A binder for this site on TsaE, a bacterial tRNA threonylcarbamoyladenosine biosynthesis protein, faces a mixed chemical problem. Aliphatic and aromatic side chains, which favor burial, lie beside glutamates, which need water or a polar partner. Here a 94-residue helical minibinder tackles that surface.

Target sequence: MKTYKNICHNLEDTKKLAQRFAKLVTNGCFINLYGEIGAGKTAFVKLVAEALDVKEKVTSPSFVILNEYHTGSIPIYHFDLYRLENEGIKTIYDELREYSEGKQVTFVEWAEFNQNEAPFNHIEINVTYNDDDSRTYEFKSVGEDEIIEGLQK

Starting binder: NNGGGTPEERERELRPFFATPINNIVGQIEALQKNDPDFTLSPEDQRAFAATVADFEANQKRMTTIERLKAFLRLARIKPRGHDRARAARAARQ

The predicted pose of the binder on its target:
Amino acid sequence: MKTYKNICHNLEDTKKLAQRFAKLVTNGCFINLYGEIGAGKTAFVKLVAEALDVKEKVTSPSFVILNEYHTGSIPIYHFDLYRLENEGIKTIYDELREYSEGKQVTFVEWAEFNQNEAPFNHIEINVTYNDDDSRTYEFKSVGEDEIIEGLQK
Amino acid sequence: NNGGGTPEERERELRPFFATPINNIVGQIEALQKNDPDFTLSPEDQRAFAATVADFEANQKRMTTIERLKAFLRLARIKPRGHDRARAARAARQ
Repeated sequence: MKTYKNICHNLEDTKKLAQRFAKLVTNGCFINLYGEIGAGKTAFVKLVAEALDVKEKVTSPSFVILNEYHTGSIPIYHFDLYRLENEGIKTIYDELREYSEGKQVTFVEWAEFNQNEAPFNHIEINVTYNDDDSRTYEFKSVGEDEIIEGLQK
Repeated sequence: NNGGGTPEERERELRPFFATPINNIVGQIEALQKNDPDFTLSPEDQRAFAATVADFEANQKRMTTIERLKAFLRLARIKPRGHDRARAARAARQ
């Protein structure tokens, strides 16, 4: 299990990180995103989608649950499950597994780290808003170590 | 119909999984089947679609938030599979 941590002090830092990550997921990836509201989860999804040539406006899928983006180099699925409590939620991974298989990039936004360990290969990203207005992006691999190795270069 | 819990708990449980997202994706799939020659469901997906819709229509008032989410995820996955099947069928004819 490999990890990678990057502190982004401004939007340009985050954009460069998103561009590096986008190049590593061109064959598909399932990503669980954790962090509080306003930490930067949706902004990161937007920057990755832009780096994958998505033409649509990327917005939060809060009340629609799922936004799909099909104009880029690879399909992107963006779920907002932030509002769900941990009650019974682990049972949805049977349905979510289909979003981890095949050639697509899937983002799932959750509230808390460690609540939703997926039983398939994925990346976990924890986004923290810091007191100095920087944001920390911590990547953790579950069966995707080559992606983390690419970020470390 | 859950019926239990406080009004705030019930509203929180139901808000992200109200029937609207499920009805929207059902309408999208129905429109694709009718109007888009680049969309084809397998017999398995046709049965899964019909079964999920029938269960939702019969039980939606009693469904928990997680049950609604599972129904939504099942329906949402049918769209890309319908497009992939149509593309594969065209490629096989070439």

Every structure and outcome below is computed by structure prediction, and no binding has been measured. Each mutant is made from, and compared with, the best design so far, called the parent sequence. All substitutions are in the binder.

## Positions 73 and 77

In the binder's third helix, Leu73 rests against the target's Phe79, Glu95 and Leu96, while Arg77 touches Tyr99 and hydrogen-bonds to Gln104 and the Glu98 backbone. Where does the mutant with p.Leu73Met and p.Arg77His land relative to the parent sequence?

Below it, in the prediction, with no reliable placement on the target. Methionine is more flexible than leucine, and histidine lacks arginine's reach, so either could be responsible.

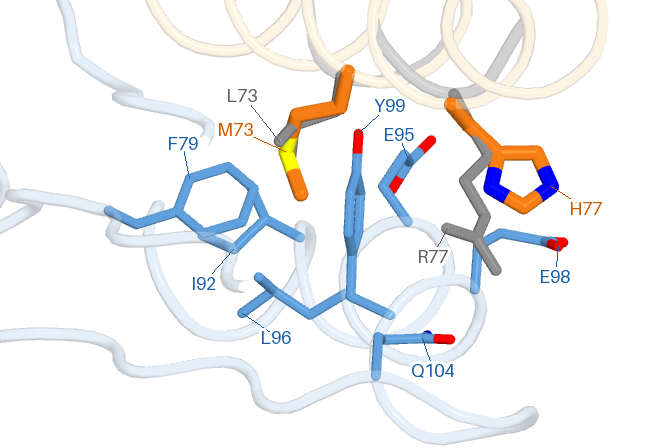
p.Leu73Met and p.Arg77His near the target's Phe79, Glu95, Leu96, Glu98 and Tyr99, with old side chains gray, new ones orange and target residues blue. Only one of the repeated predictions is pictured each time, with dashes for its possible hydrogen bonds; the discussion ignores those that don't recur across predictions.

## Position 21

Pro21, in the first helix, lies against the target's Ile65. Does predicted binding go down after p.Pro21Ala?

No, it goes up, and this mutant becomes the parent sequence. Ala21 only grazes Ile65, so added contact is an unlikely explanation. Restoring the backbone NH that proline lacks may steady the helix.

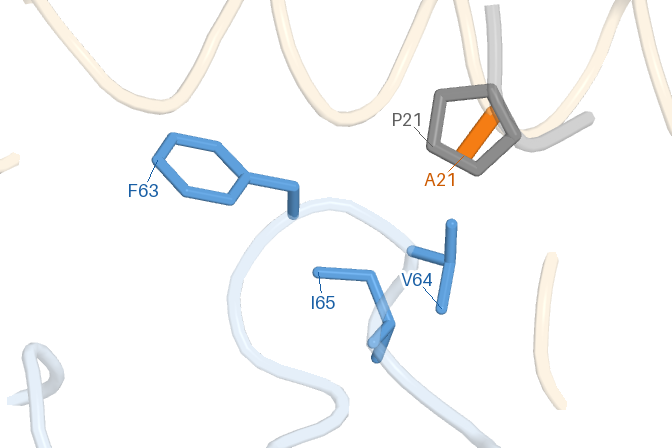
p.Pro21Ala beside the target's Phe63, Val64 and Ile65.

## Position 16

Pro16, also in the first helix, has no lasting contact with the target. Does p.Pro16Ala improve predicted binding, or is it a liability?

It is a large liability, and the model no longer docks the binder with confidence. Contacts do not explain this. Perhaps this proline sets a bend that positions the neighboring binder residues.

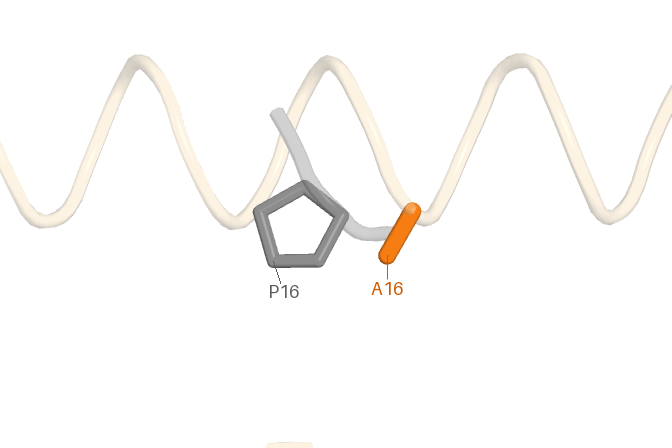
p.Pro16Ala laid onto the earlier design's pose, with no target residue close enough to draw.

## Positions 69 and 73

On the third helix, Leu69 meets the target's Leu81 and Ile92, and Leu73 meets Phe79, Glu95 and Leu96. Is it true that p.Leu69Ala with p.Leu73Ala would impair recognition?

True: predicted recognition is severely impaired, and no dependable pose emerges. Two methyl groups probably cannot cover the hydrophobic surface that two leucines bury, though each position's share is unknown.

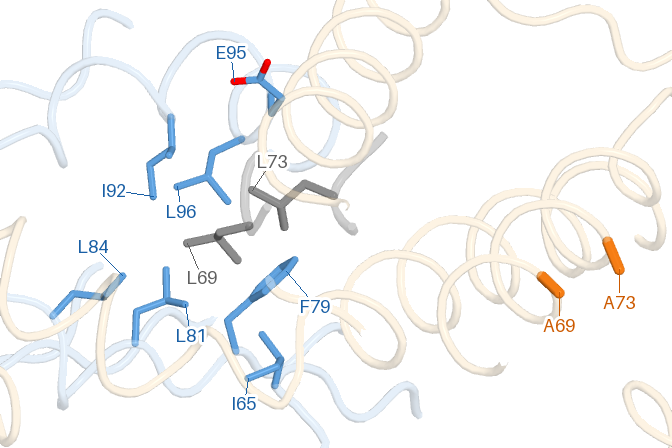
p.Leu69Ala and p.Leu73Ala laid onto the earlier pose, near the target's Phe79, Leu81, Ile92 and Leu96.

## Position 58

Ala58 sits in the second helix, without steady target contact. Where does p.Ala58Glu land against the parent sequence?

Far below it, by prediction, and its placement is uncertain. No lost contact accounts for this. A larger, charged side chain might disturb how the binder's own helices fit together.

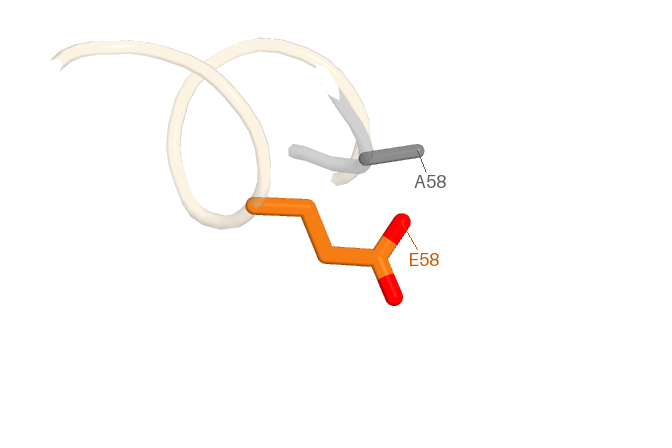
p.Ala58Glu, with no target residue within drawing range.

## Positions 10 and 14

In the first helix, Arg10 forms a salt bridge with the target's Glu85, and Leu14 leans on Arg83. Does modelled binding fall with p.Arg10Tyr and p.Leu14Val?

Yes, it falls steeply, leaving no trustworthy pose. Tyrosine cannot supply the positive charge, and valine is shorter than leucine and less suited to a helix. Either change could loosen the hold on this target loop and its adjoining helix.

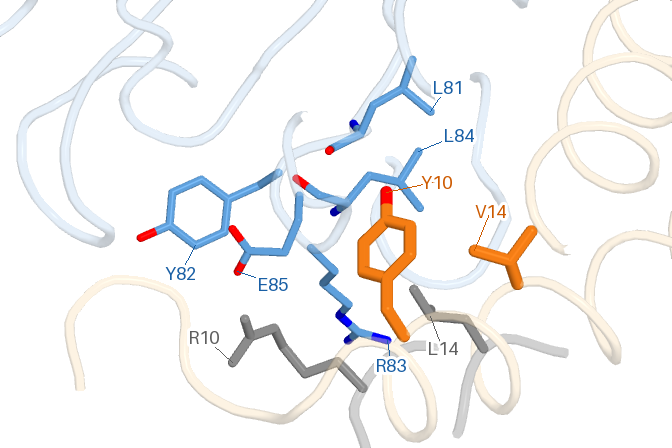
p.Arg10Tyr and p.Leu14Val laid onto the earlier pose, by the target's Arg83, Leu84 and Glu85.

## Positions 14 and 81

Leu14 touches the target's Arg83, while the binder's Arg81, in the third helix, pairs with Glu98. Are p.Leu14Pro and p.Arg81Lys together a help or a liability?

A predicted liability, with no confidently placed complex. Lysine keeps the charge, whereas proline can break a helix, so p.Leu14Pro is the likelier cause, although neither is tested alone.

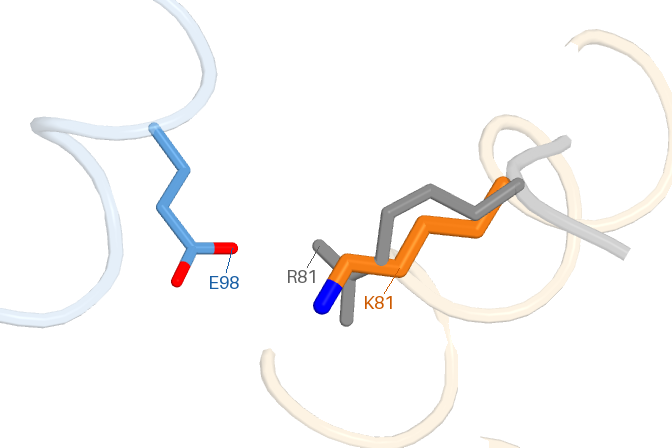
p.Arg81Lys with the target's Glu98.

## Positions 22 and 80

Ile22, in the first helix, makes no steady target contact, and Pro80, in the third, rests on the target's Tyr77. Would p.Ile22Phe with p.Pro80Lys impair recognition?

No, predicted recognition improves greatly, and both substitutions enter the parent sequence. Lys80 lies against the target's Tyr77, Tyr99 and Gln104 and hydrogen-bonds to the Glu98 backbone. The binder's Ala76 gains a backbone hydrogen bond to Tyr99, though Arg74 loses its salt bridge to Glu95 and Arg77 its bond to Gln104.

Lysine's long hydrocarbon stem suits aromatic neighbors, and removing proline may regularize the helix. Phe22 still has no steady target contact but could improve internal packing, so the credit stays with the pair.

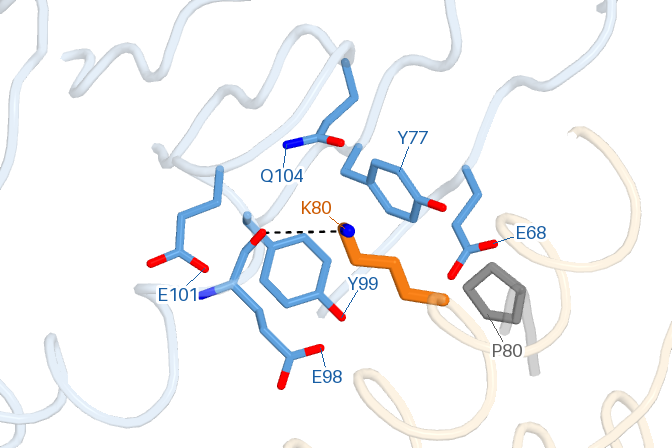
p.Pro80Lys among the target's Tyr77, Glu98, Tyr99 and Gln104.

## Positions 19 and 21

In the first helix, Ala19 has no regular target partner, and Ala21 now rests on the target's Ile65. Where do p.Ala19Arg and p.Ala21Ile put the mutant?

On par with the parent sequence in the prediction, so neither is kept. Arg19 finds no partner either. Ile21 touches the target's Val64 as well as Ile65, but the binder's Leu69 loses Ile65, so packing may simply be redistributed.

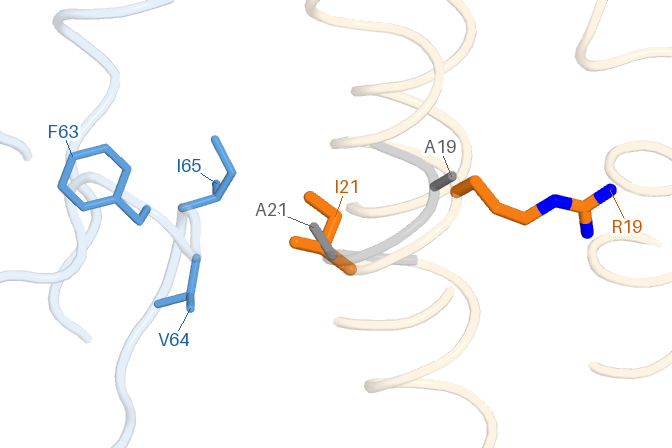
p.Ala21Ile and p.Ala19Arg near the target's Phe63, Val64 and Ile65.

## Positions 60 and 65

Gln60, in the second helix, lacks steady target contact, while Thr65, in the third, touches the target's Glu87. Does computed binding drop with p.Gln60His and p.Thr65Ala?

No, it stays level, and the parent sequence stands. Neither new residue holds a target contact, and the binder's Arg10 now packs against Glu87. The threonine contact appears dispensable.

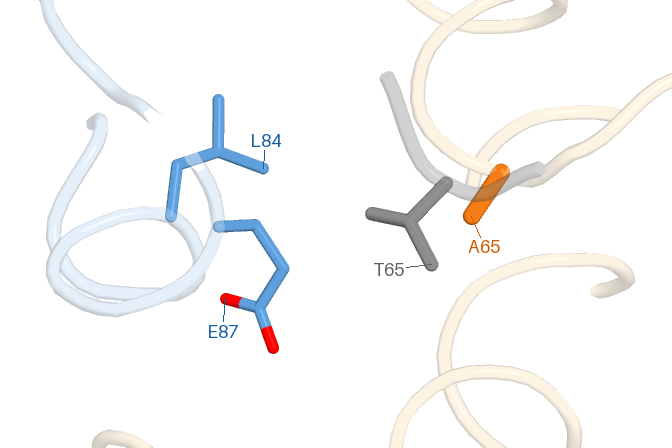
p.Thr65Ala by the target's Leu84 and Glu87.

## Position 77

The binder's Arg77 now forms salt bridges with the target's Glu95 and Glu98, hydrogen-bonds to the Glu95 backbone and touches Tyr99. Is p.Arg77Val an improvement or a liability?

Neither: it is predicted to be neutral and is not retained. Val77 still touches both glutamates, while the binder's Lys70 and Arg74 form salt bridges with Glu95. These neighbors plausibly compensate for the lost charge.

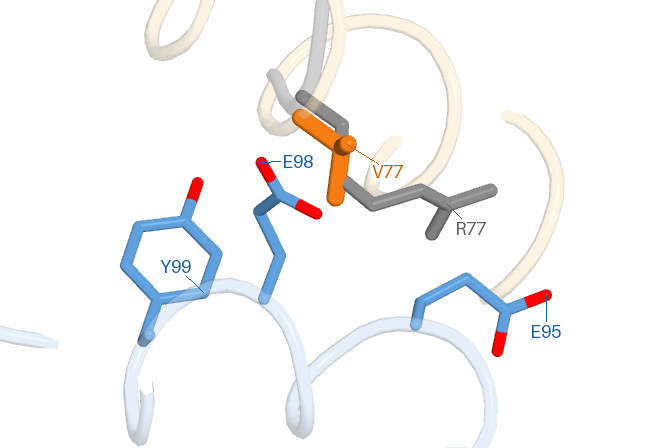
p.Arg77Val facing the target's Glu95, Glu98 and Tyr99.

## Position 21 again

The binder's Ala21 sits against the target's hydrophobic Ile65. Is it true that p.Ala21Glu would impair recognition?

Not true: modelled recognition holds steady, and alanine stays. Glu21 touches the target's Val64 and Ile65 and hydrogen-bonds to the Ile65 backbone. Since alanine, isoleucine and glutamate are all tolerated, the earlier gain probably comes from removing proline.

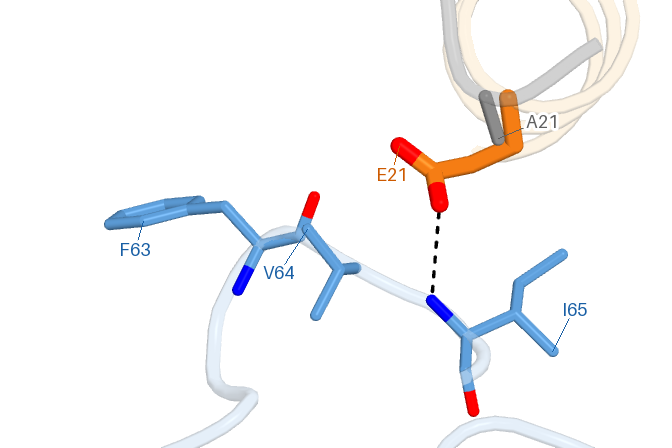
p.Ala21Glu next to the target's Phe63, Val64 and Ile65.

## Positions 18 and 72

Phe18, in the first helix, contacts the target's Ile65 and Leu84, while Phe72, in the third, contacts Ile65 and Leu66. How does the mutant with p.Phe18Pro and p.Phe72His compare with the parent sequence?

It is predicted to fall below it, and the pose shifts. Pro18 merely brushes the target's Phe63, and His72 brushes Val64. The binder's Phe17 also loses Phe63 and Arg83. Dismantling the aromatic cluster around Ile65 is a likely cause, possibly compounded by a new proline in the helix.

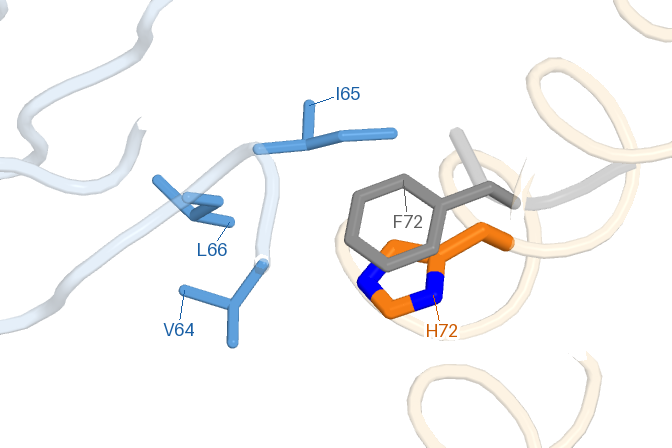
p.Phe72His near the target's Val64, Ile65 and Leu66.

## Position 1

Asn1, on the binder's N-terminal loop, has no stable target contact. Does predicted binding decline after p.Asn1Ile?

No, it is essentially unchanged, and the substitution is left behind. Ile1 makes only glancing contact with the target's Arg83. The glycine-rich tail is probably too mobile to anchor it.

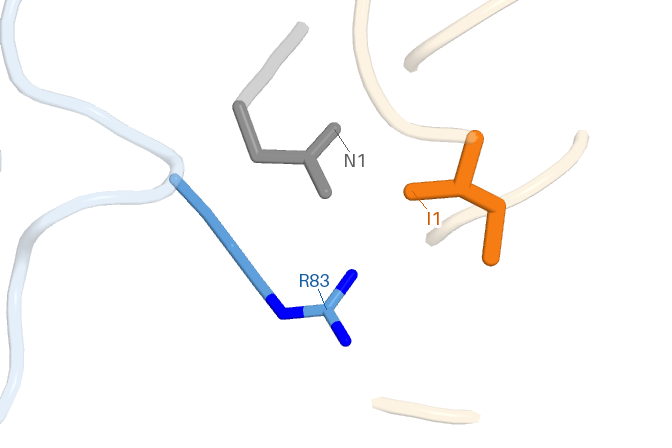
p.Asn1Ile and the target's Arg83, with the old binder laid onto the new pose.

## Position 76

Ala76, in the third helix, hydrogen-bonds through its backbone to the target's Tyr99. Does p.Ala76Tyr help or hinder?

It hinders predicted binding. Tyr76 keeps that bond and reaches the target's Leu66, but the binder's Arg77 loses its hydrogen bond to the Glu95 backbone, and Phe17 loses Arg83. The bulky ring may nudge the binder out of its close fit.

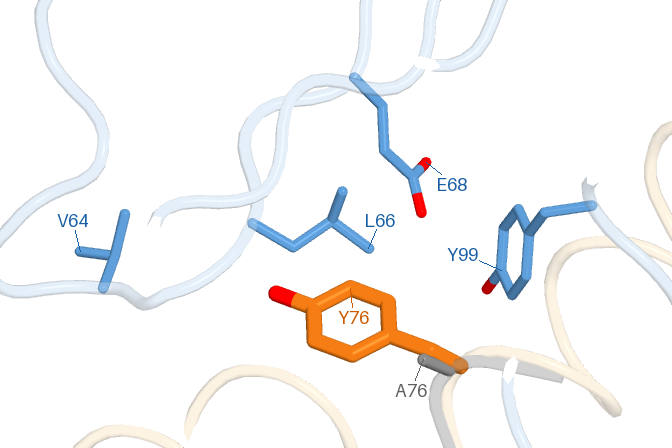
p.Ala76Tyr among the target's Val64, Leu66, Glu68 and Tyr99.

## What the predictions favor

The best design carries p.Pro21Ala, p.Ile22Phe and p.Pro80Lys. It is predicted to bind far better than the starting binder, with a confidently modelled interface.

Final binder: NNGGGTPEERERELRPFFATAFNNIVGQIEALQKNDPDFTLSPEDQRAFAATVADFEANQKRMTTIERLKAFLRLARIKKRGHDRARAARAARQ

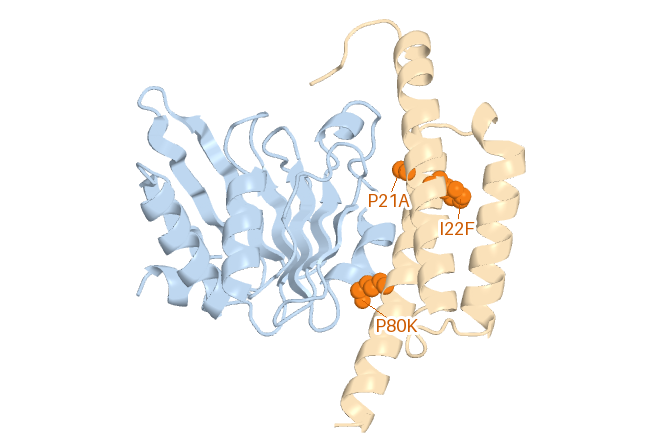
The whole final complex, with the target pale blue, the binder pale orange and side chains that differ from the start as orange spheres.

The predictions favor a hydrophobic center. The binder's Phe17, Phe18 and Phe72 surround the target's Ile65, while binder Leu14, Ile66, Leu69 and Leu73 cover target Phe79, Leu84, Ile89, Ile92 and Leu96. Most evidence for keeping this center large and nonpolar comes from paired substitutions.

Around it, they favor long, positive side chains: binder Arg10, Lys79 and Arg81 pair with target Glu87, Glu68 and Glu98, respectively. Lys80, adopted together with Phe22, fits against the target's Tyr77 and Tyr99. Binder position 77 tolerates valine, and position 21 accepts varied replacements for proline.

The changes to avoid, on these predictions, are shrinking both central leucines, replacing Phe18 and Phe72 with proline and histidine, the pairs that alter Leu14, and a bulky ring at position 76. The binder's Pro16 and Ala58 are also best kept, although neither steadily touches the target.